# Shaping a nanobody against an Asgard GRAM domain-containing protein

The surface this nanobody covers combines an exposed strand edge with neighbouring helices, presenting backbone groups, hydrophobic side chains and acidic residues. It belongs to a GRAM domain-containing protein from the Asgard group. Nothing here was measured: all structures and binding effects are computed.

Target sequence: MFKKKSKIILEKFPEEDIIKKQVGANCFGQESKGLRQIRGNGVLILTDEELFFEYWVPEREIHIPIKSINAIEKTKWHLKKTKGRPLLKVNYFNDEGEEDSIAWWVNDVQEWVNVLERKILSS

Starting nanobody: QVQLQESGGGLVQAGGSLRLSCTASGRTDSIKRMGWFRQAPGKEREFVATVMLIRGFTDYADSVKGRFTISRDNAKNTVYLQMNSLKPEDTAVYYCAAQTSIIGFRPEYFDYWGQGTQVTVSS

Here is the predicted structure of the unmutated complex.
């Protein structure tokens, strides 16, 4: 169990700044990095400024500024992979201004969609 | 509550250009994304292009990337679709559409629709 790694990840943010979190979110990868990515588990965190994900192994961080997000989708497939469940997909523009997308399996996809949309539209 | 008025459709030779316009009126402050869909005879209505009004992010169907450009004039509540290098397969009724959310690009996510304007591309 990655309890200690998840605690360290969560401690990167003041508790009052965390709007929503999921320990054990499964990342399907970023479209820009190609099809040979392996799904990886980690921690997904939403704050006022970003949607943040960190893999448990390897320790790799993904930062998506809220203001970079163009659209949200629920989808069953991402990068030709599926878990047979709806995924949370985010379409965004990276630091170089290029289009990218990323998707996760999370426990409560619709609630993630609702909370994320409210944050994007209010920022 | 929101009305969309399209203009600019017509008949054009293959390789030619057209520019479509769509002006929103009514409670336009609720609109988050505007764009264009098209429907050819016997086919489902399909996504063409959108622009997210608060940040100007654009999205295009693969079939029109590099040929079509969507732009906005927020002061006039107007979006434009510049269509270059037109092909017979672009023949369709083009609909302006607006959504009050940023969830997805499928027609069911768009709350307001124009009457449509015919674009016919002859070989």
């Amino acid at each position: 169990m990655f309890k200690k790694k998840s605690k360290i990840i969560l401690e990167k943010f003041p508790e009052e700044d965390i709007i929503k979190k999921q320990v054990g979110a499964n990342c399907f990868g970023q479209e820009s990095k190609g099809l040979r990515q392996i799904r990886g588990n980690g921690v997904l965190i939403l704050t006022d400024e970003e949607l943040f994900f960190e893999y448990w192994v390897p320790e790799r961080e993904i930062h998506i500024p809220i203001k970079s997000i163009n659209a949200i989708e629920k989808t069953k497939w991402h990068l030709k992979k599926t878990k047979g469940r709806p995924l949370l997909k985010v379409n965004y523009f990276n630091d170089e201004g290029e289009e990218d997308s990323i998707a996760w399996w999370v426990n409560d996809v619709q609630e993630w969609v609702n909370v994320l949309e409210r944050k994007i539209l209010s920022s | 509550q929101v009305q969309l008025q399209e203009s600019g459709g017509g008949l054009v030779q293959a390789g030619g250009s057209l520019r479509l316009s769509c002006t929103a009126s009514g409670r336009t402050d609720s609109i988050k994304r505007m764009g264009w869909f098209r429907q050819a005879p016997g086919k489902e209505r399909e996504f063409v292009a959108t622009v997210m009004l608060i940040r100007g992010f654009t999205d295009y169907a693969d079939s029109v990337k590099g040929r079509f450009t969507i732009s906005r004039d927020n002061a006039k509540n107007t979006v434009y679709l510049q269509m270059n290098s037109l092909k017979p397969e672009d023949t369709a009724v083009y609909y302006c559409a607006a959504q009050t959310s940023i969830i997805g690009f499928r027609p069911e996510y768009f709350d307001y629709w124009g009457q449509g304007t015919q674009v016919t591309v002859s070989s």

Residues are numbered sequentially along each chain, without an antibody numbering scheme. Every step makes replacements in the parent, the best binder so far, and is judged against it.

## Step 1

Q: What does Arg55Asp do in CDR2?

A: Predicted affinity decreases sharply, and the variant cannot be placed reliably. Binder Arg55 lies against target Lys67 and hydrogen-bonds to its backbone, as well as to the backbone and side chain of target Ser123. Aspartate is short, negative and unable to donate such bonds, which probably explains the loss.

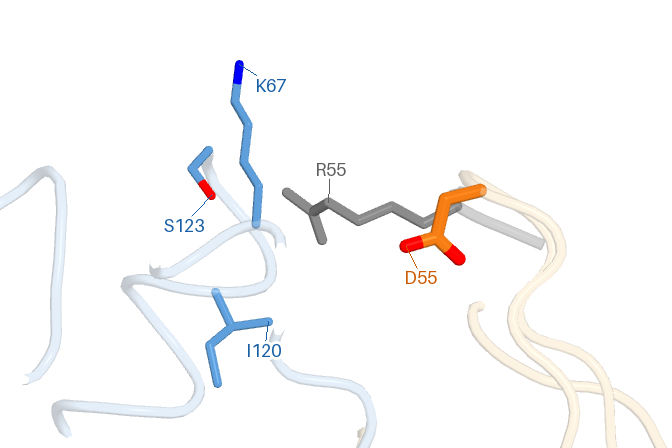
Arg55Asp on the parent's pose near target Lys67, Ile120 and Ser123, with the old side chain gray, the new one orange and target residues blue. In every panel, a dashed line is a polar contact in that particular model; the text follows the consensus of the predictions, so the two can differ.

## Step 2

Q: How does Arg55Lys fare alongside Phe105Asn in CDR3?

A: The pair is predicted to be very damaging, leaving no dependable binding arrangement. Lysine keeps the charge but lacks arginine's branched set of hydrogen-bond donors, while asparagine removes the ring resting on target Ala71. Either could be responsible.

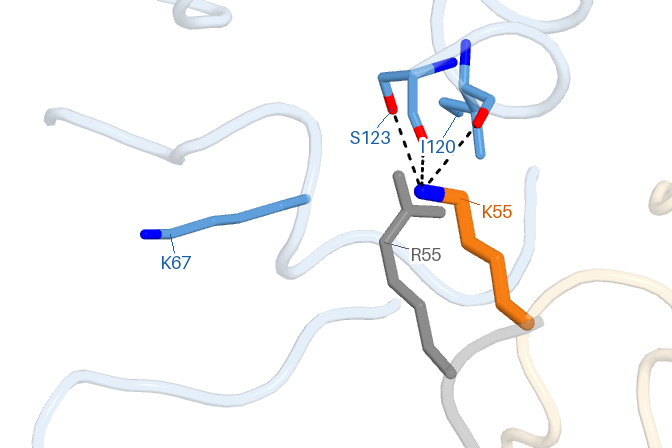
Arg55Lys with target Lys67, Ile120 and Ser123.

## Step 3

Q: What follows from Ile102Phe in CDR3?

A: The modelled interface deteriorates greatly. Position 102 keeps its backbone hydrogen bonds to target Ile72 and Glu117 and still meets Ile120 and Leu121, but no longer nestles against Glu117. Binder Ile103 loses its contacts with target Val113 and Glu117, and binder Arg55 loses its bond to the Ser123 backbone. The ring seems too bulky to fit without disturbing other contacts.

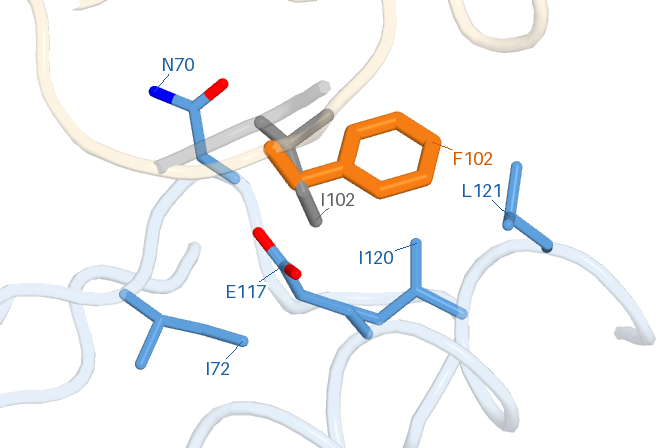
Ile102Phe with target Asn70, Ile72, Glu117, Ile120 and Leu121.

## Step 4

Q: What happens with Met52Leu in CDR2 and Phe105Lys?

A: Predicted affinity increases, and this variant becomes the parent. Lys105 keeps the contact with target Ala71 and adds a salt bridge to target Glu99. Leu52 only brushes target Ile69 and Asn70, whereas methionine sat against Asn70, and binder Ile102 loses its contact with target Leu121. The new charge pair is a plausible source of the gain, though neither replacement is tested alone.

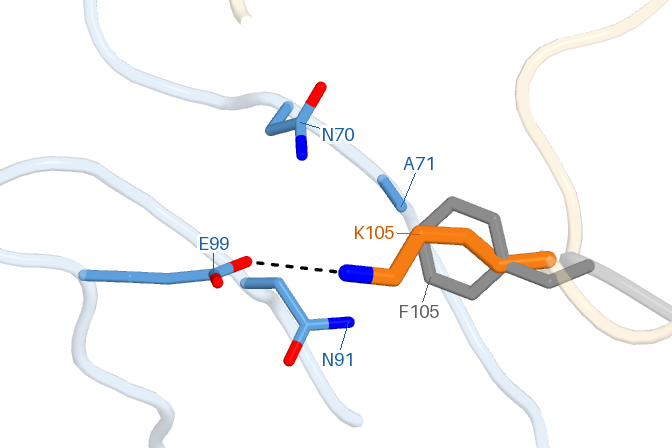
Phe105Lys with target Asn70, Ala71, Asn91 and Glu99.

## Step 5

Q: What is the effect of Leu52Lys with Ile102Leu?

A: The variant underperforms heavily in silico, and its position on the target is uncertain. Lysine brings a charge close to target Ile69 and Asn70. Leucine shifts the branch point of a side chain fitted against target Ile72, Glu117 and Ile120. An unpaired charge, a poorer fit or both may be at work.

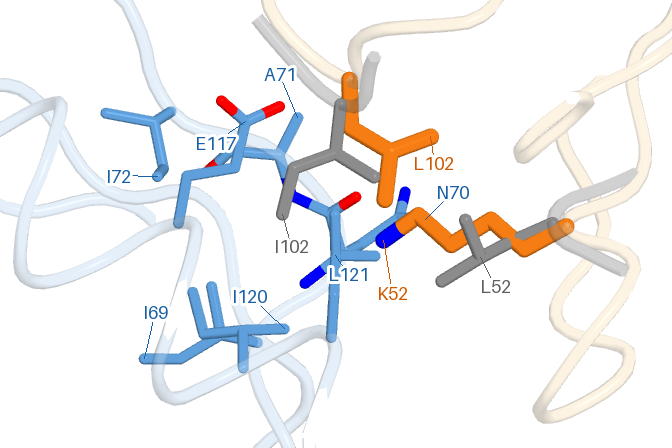
Leu52Lys and Ile102Leu on the parent's pose, with target Ile69, Asn70, Ile72, Glu117 and Ile120.

## Step 6

Q: How do Ile54Val and Asp59Tyr affect CDR2's interface?

A: Together they are predicted to diminish binding greatly. Binder Ile54 grazes target Ile120 and Leu121, while valine reaches only Leu121. Tyr59 rests on target Glu99, removing the like-charge pairing there but giving up aspartate's hydrogen bond to target Asn70. That bond may matter more than the repulsion, although the shorter residue at 54 could also contribute.

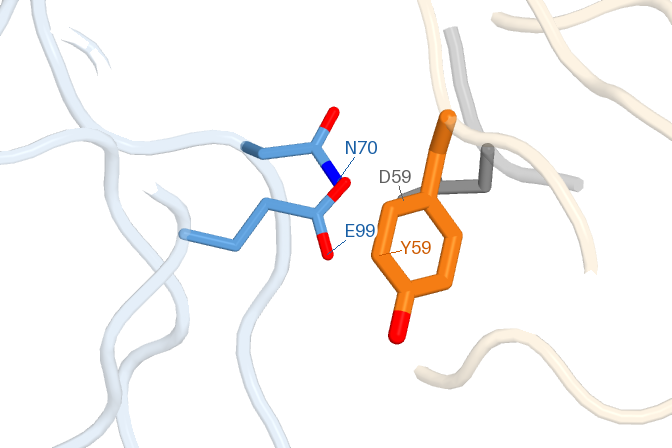
Asp59Tyr with target Asn70 and Glu99.

## Step 7

Q: What does Lys32Leu do in CDR1?

A: Predicted affinity decreases. Both side chains lie against target Leu121, so the contacts do not explain the drop. Giving a hydrophobic target residue a more hydrophobic partner does not guarantee a gain.

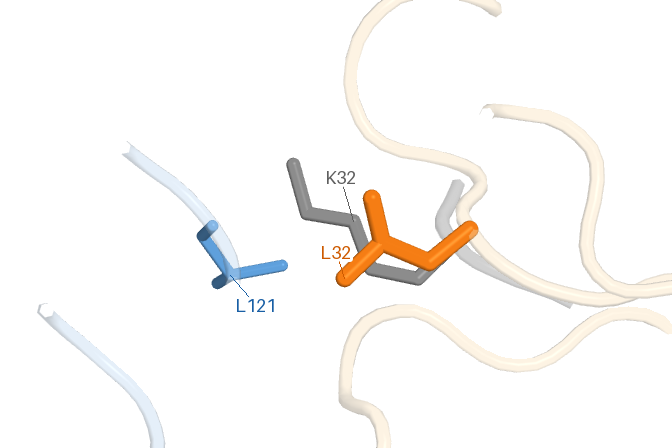
Lys32Leu with target Leu121.

## Step 8

Q: What comes of Ile102Thr with Ile103Pro?

A: This combination is predicted to be severely damaging, and no trustworthy complex emerges. Threonine offers less hydrophobic surface to target Ile72 and Ile120. Proline replaces the isoleucine covering target Val113 and Glu117, and constrains the loop between binder residues 102 and 104, both backbone partners of target Ile72. Either change could unsettle that pairing.

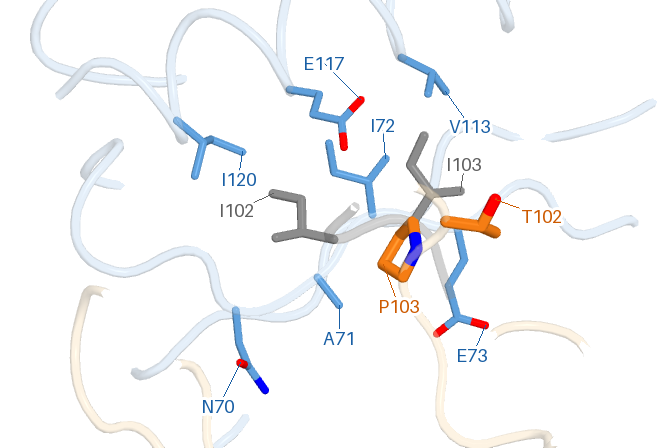
Ile102Thr and Ile103Pro on the parent's pose, with target Ile72, Val113, Glu117 and Ile120.

## Step 9

Q: How does the binder respond to Ile54Phe with Ile102Tyr?

A: Modelled affinity decreases steeply, with no convincing placement. Two aromatic rings replace isoleucines that both approach target Ile120. Crowding would agree with step 3, but the share of each replacement is unknown.

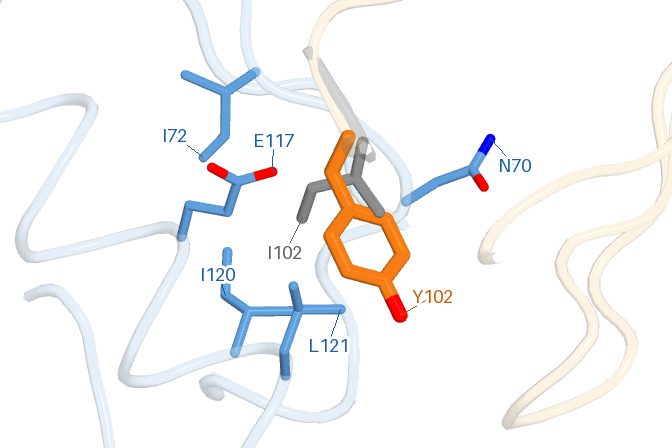
Ile102Tyr on the parent's pose, with target Asn70, Ile72, Glu117, Ile120 and Leu121.

## Step 10

Q: What about Phe57Asn in CDR2 with Ile103Tyr?

A: The modelled interface deteriorates badly, and the binding arrangement is unresolved. Binder Phe57 spreads over target Ser68, Asn70 and Phe93, an area asparagine is probably too small to cover. Tyrosine also adds bulk where binder Ile103 meets target Val113 and Glu117.

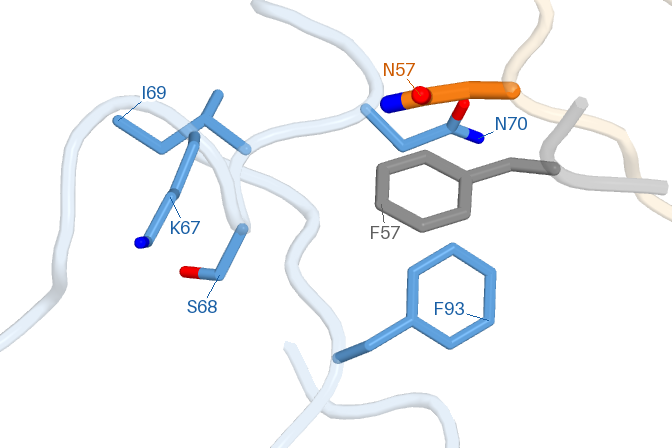
Phe57Asn with target Lys67, Ser68, Ile69, Asn70 and Phe93.

## Step 11

Q: What does Phe57Asn do alone?

A: It is predicted to diminish binding drastically, again without a reliable complex. The ring's broad contact, including that with target Phe93, therefore appears important. This replacement suffices to account for step 10, leaving the effect of Ile103Tyr unknown.

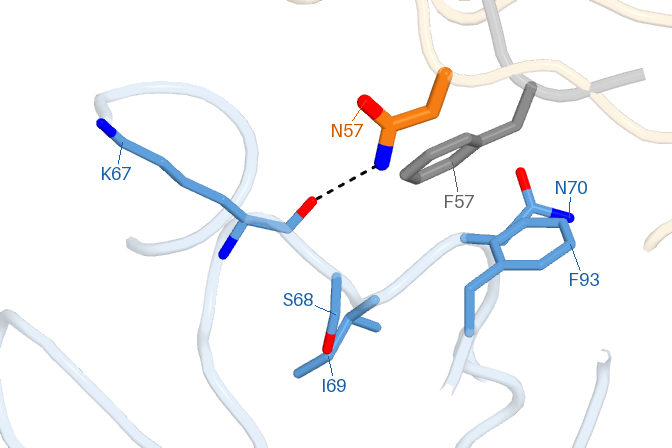
Phe57Asn as a single replacement, with target Lys67, Ser68, Ile69, Asn70 and Phe93.

## Step 12

Q: What results from Leu52Asp with Arg55Asp?

A: In silico the pair underperforms by a wide margin and finds no credible fit. It removes the arginine that bonds to target Lys67 and Ser123 and puts a second carboxylate near target Ile69 and Asn70. Since Arg55Asp alone has a similar effect in step 1, little can be inferred about Leu52Asp.

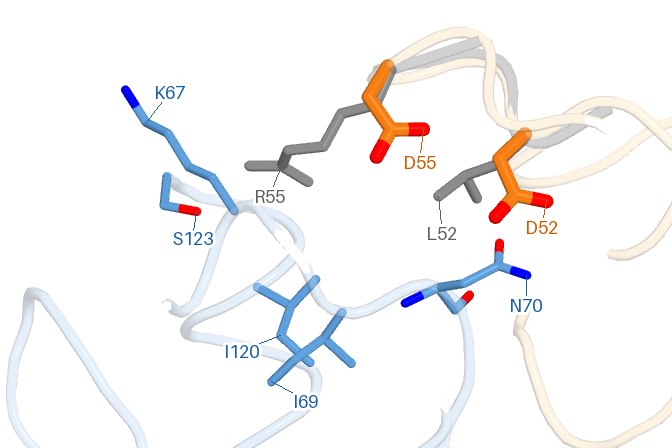
Leu52Asp and Arg55Asp on the parent's pose, with target Lys67, Ile69, Asn70, Ile120 and Ser123.

## Step 13

Q: What does Ile54Pro change?

A: Predicted affinity decreases substantially. The light touch on target Leu121 remains, that on Ile120 disappears, and binder Arg55 loses its hydrogen bond to the target Ser123 backbone. Position 54 makes little contact itself, so proline may act by distorting the loop that presents the arginine.

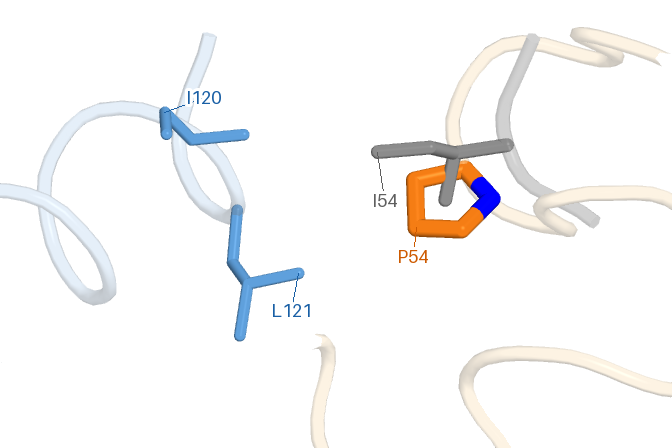
Ile54Pro with target Ile120 and Leu121.

## Step 14

Q: How does Lys32Val fare with Thr58Tyr in CDR2?

A: The pair is predicted to be tolerated, performing about as well as the parent, which is retained. Val32 still lies against target Leu121, and Tyr58, like threonine, only skims target Phe93. Binder Ile54 settles more closely onto Leu121 without a net benefit. Both replacements could be neutral, or their effects could cancel.

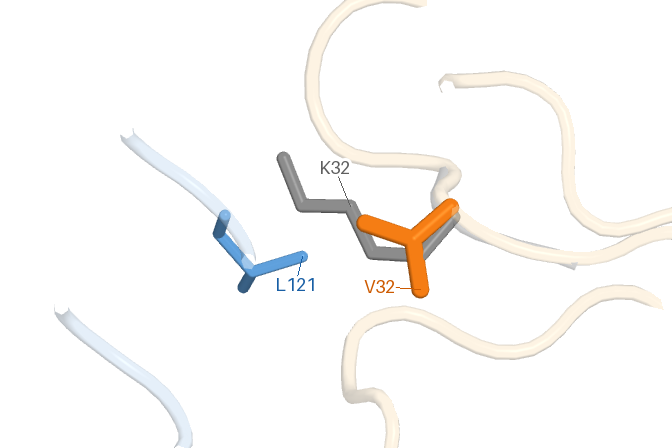
Lys32Val with target Leu121.

## Step 15

Q: What is the effect of Arg106Ser in CDR3?

A: It is predicted to boost binding and is carried forward. Binder Arg106 makes only glancing contact with target Glu73, and serine has no persistent target partner. The contacts do not explain the gain, though a smaller residue might let the loop settle more easily.

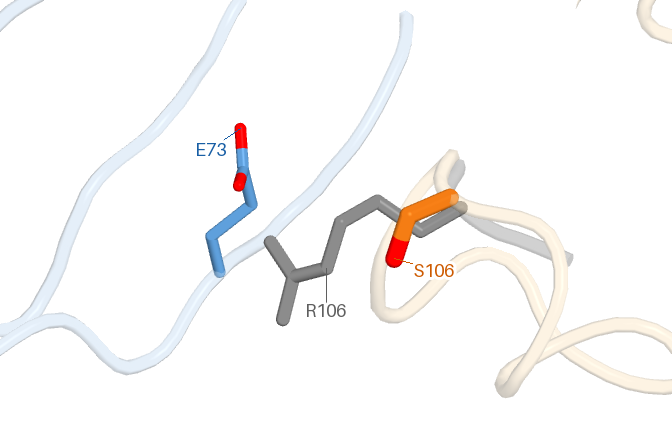
Arg106Ser with target Glu73.

## The resulting design

The best design carries Met52Leu, Phe105Lys and Arg106Ser. It far outperforms the starting nanobody in silico, and its interface is modelled with confidence.

Final nanobody: QVQLQESGGGLVQAGGSLRLSCTASGRTDSIKRMGWFRQAPGKEREFVATVLLIRGFTDYADSVKGRFTISRDNAKNTVYLQMNSLKPEDTAVYYCAAQTSIIGKSPEYFDYWGQGTQVTVSS

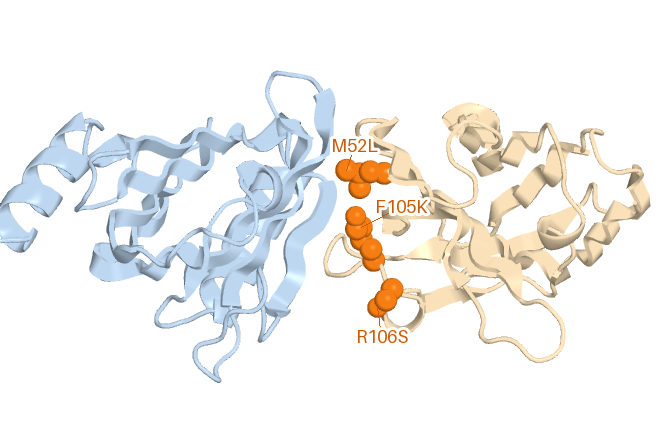
The final complex, with the target pale blue, the binder pale orange and side chains that differ from the start as orange spheres.

## What this target wants

In CDR3, the predictions favor backbone pairing of binder residues 102 and 104 with target Ile72. Isoleucine suits position 102, against target Ile72, Glu117 and Ile120, and binder Ile103 covers target Val113 and Glu117. Lysine at 105, introduced together with leucine at 52, reaches past target Ala71 to pair with Glu99. Serine is preferred over arginine at 106.

In CDR2, they favor arginine at 55, donating hydrogen bonds to target Lys67, Ile120 and Ser123, and phenylalanine at 57, covering target Lys67 through Asn70 and Phe93. Binder Arg33 and Asp59 supply hydrogen bonds to target Asn70, while binder Lys32 rests on target Leu121.

The clearest things to avoid, by these predictions, are aspartate at 55, asparagine at 57, phenylalanine at 102, proline at 54 and, less severely, leucine at 32. The other unfavorable replacements appear only in pairs, so their individual costs remain uncertain.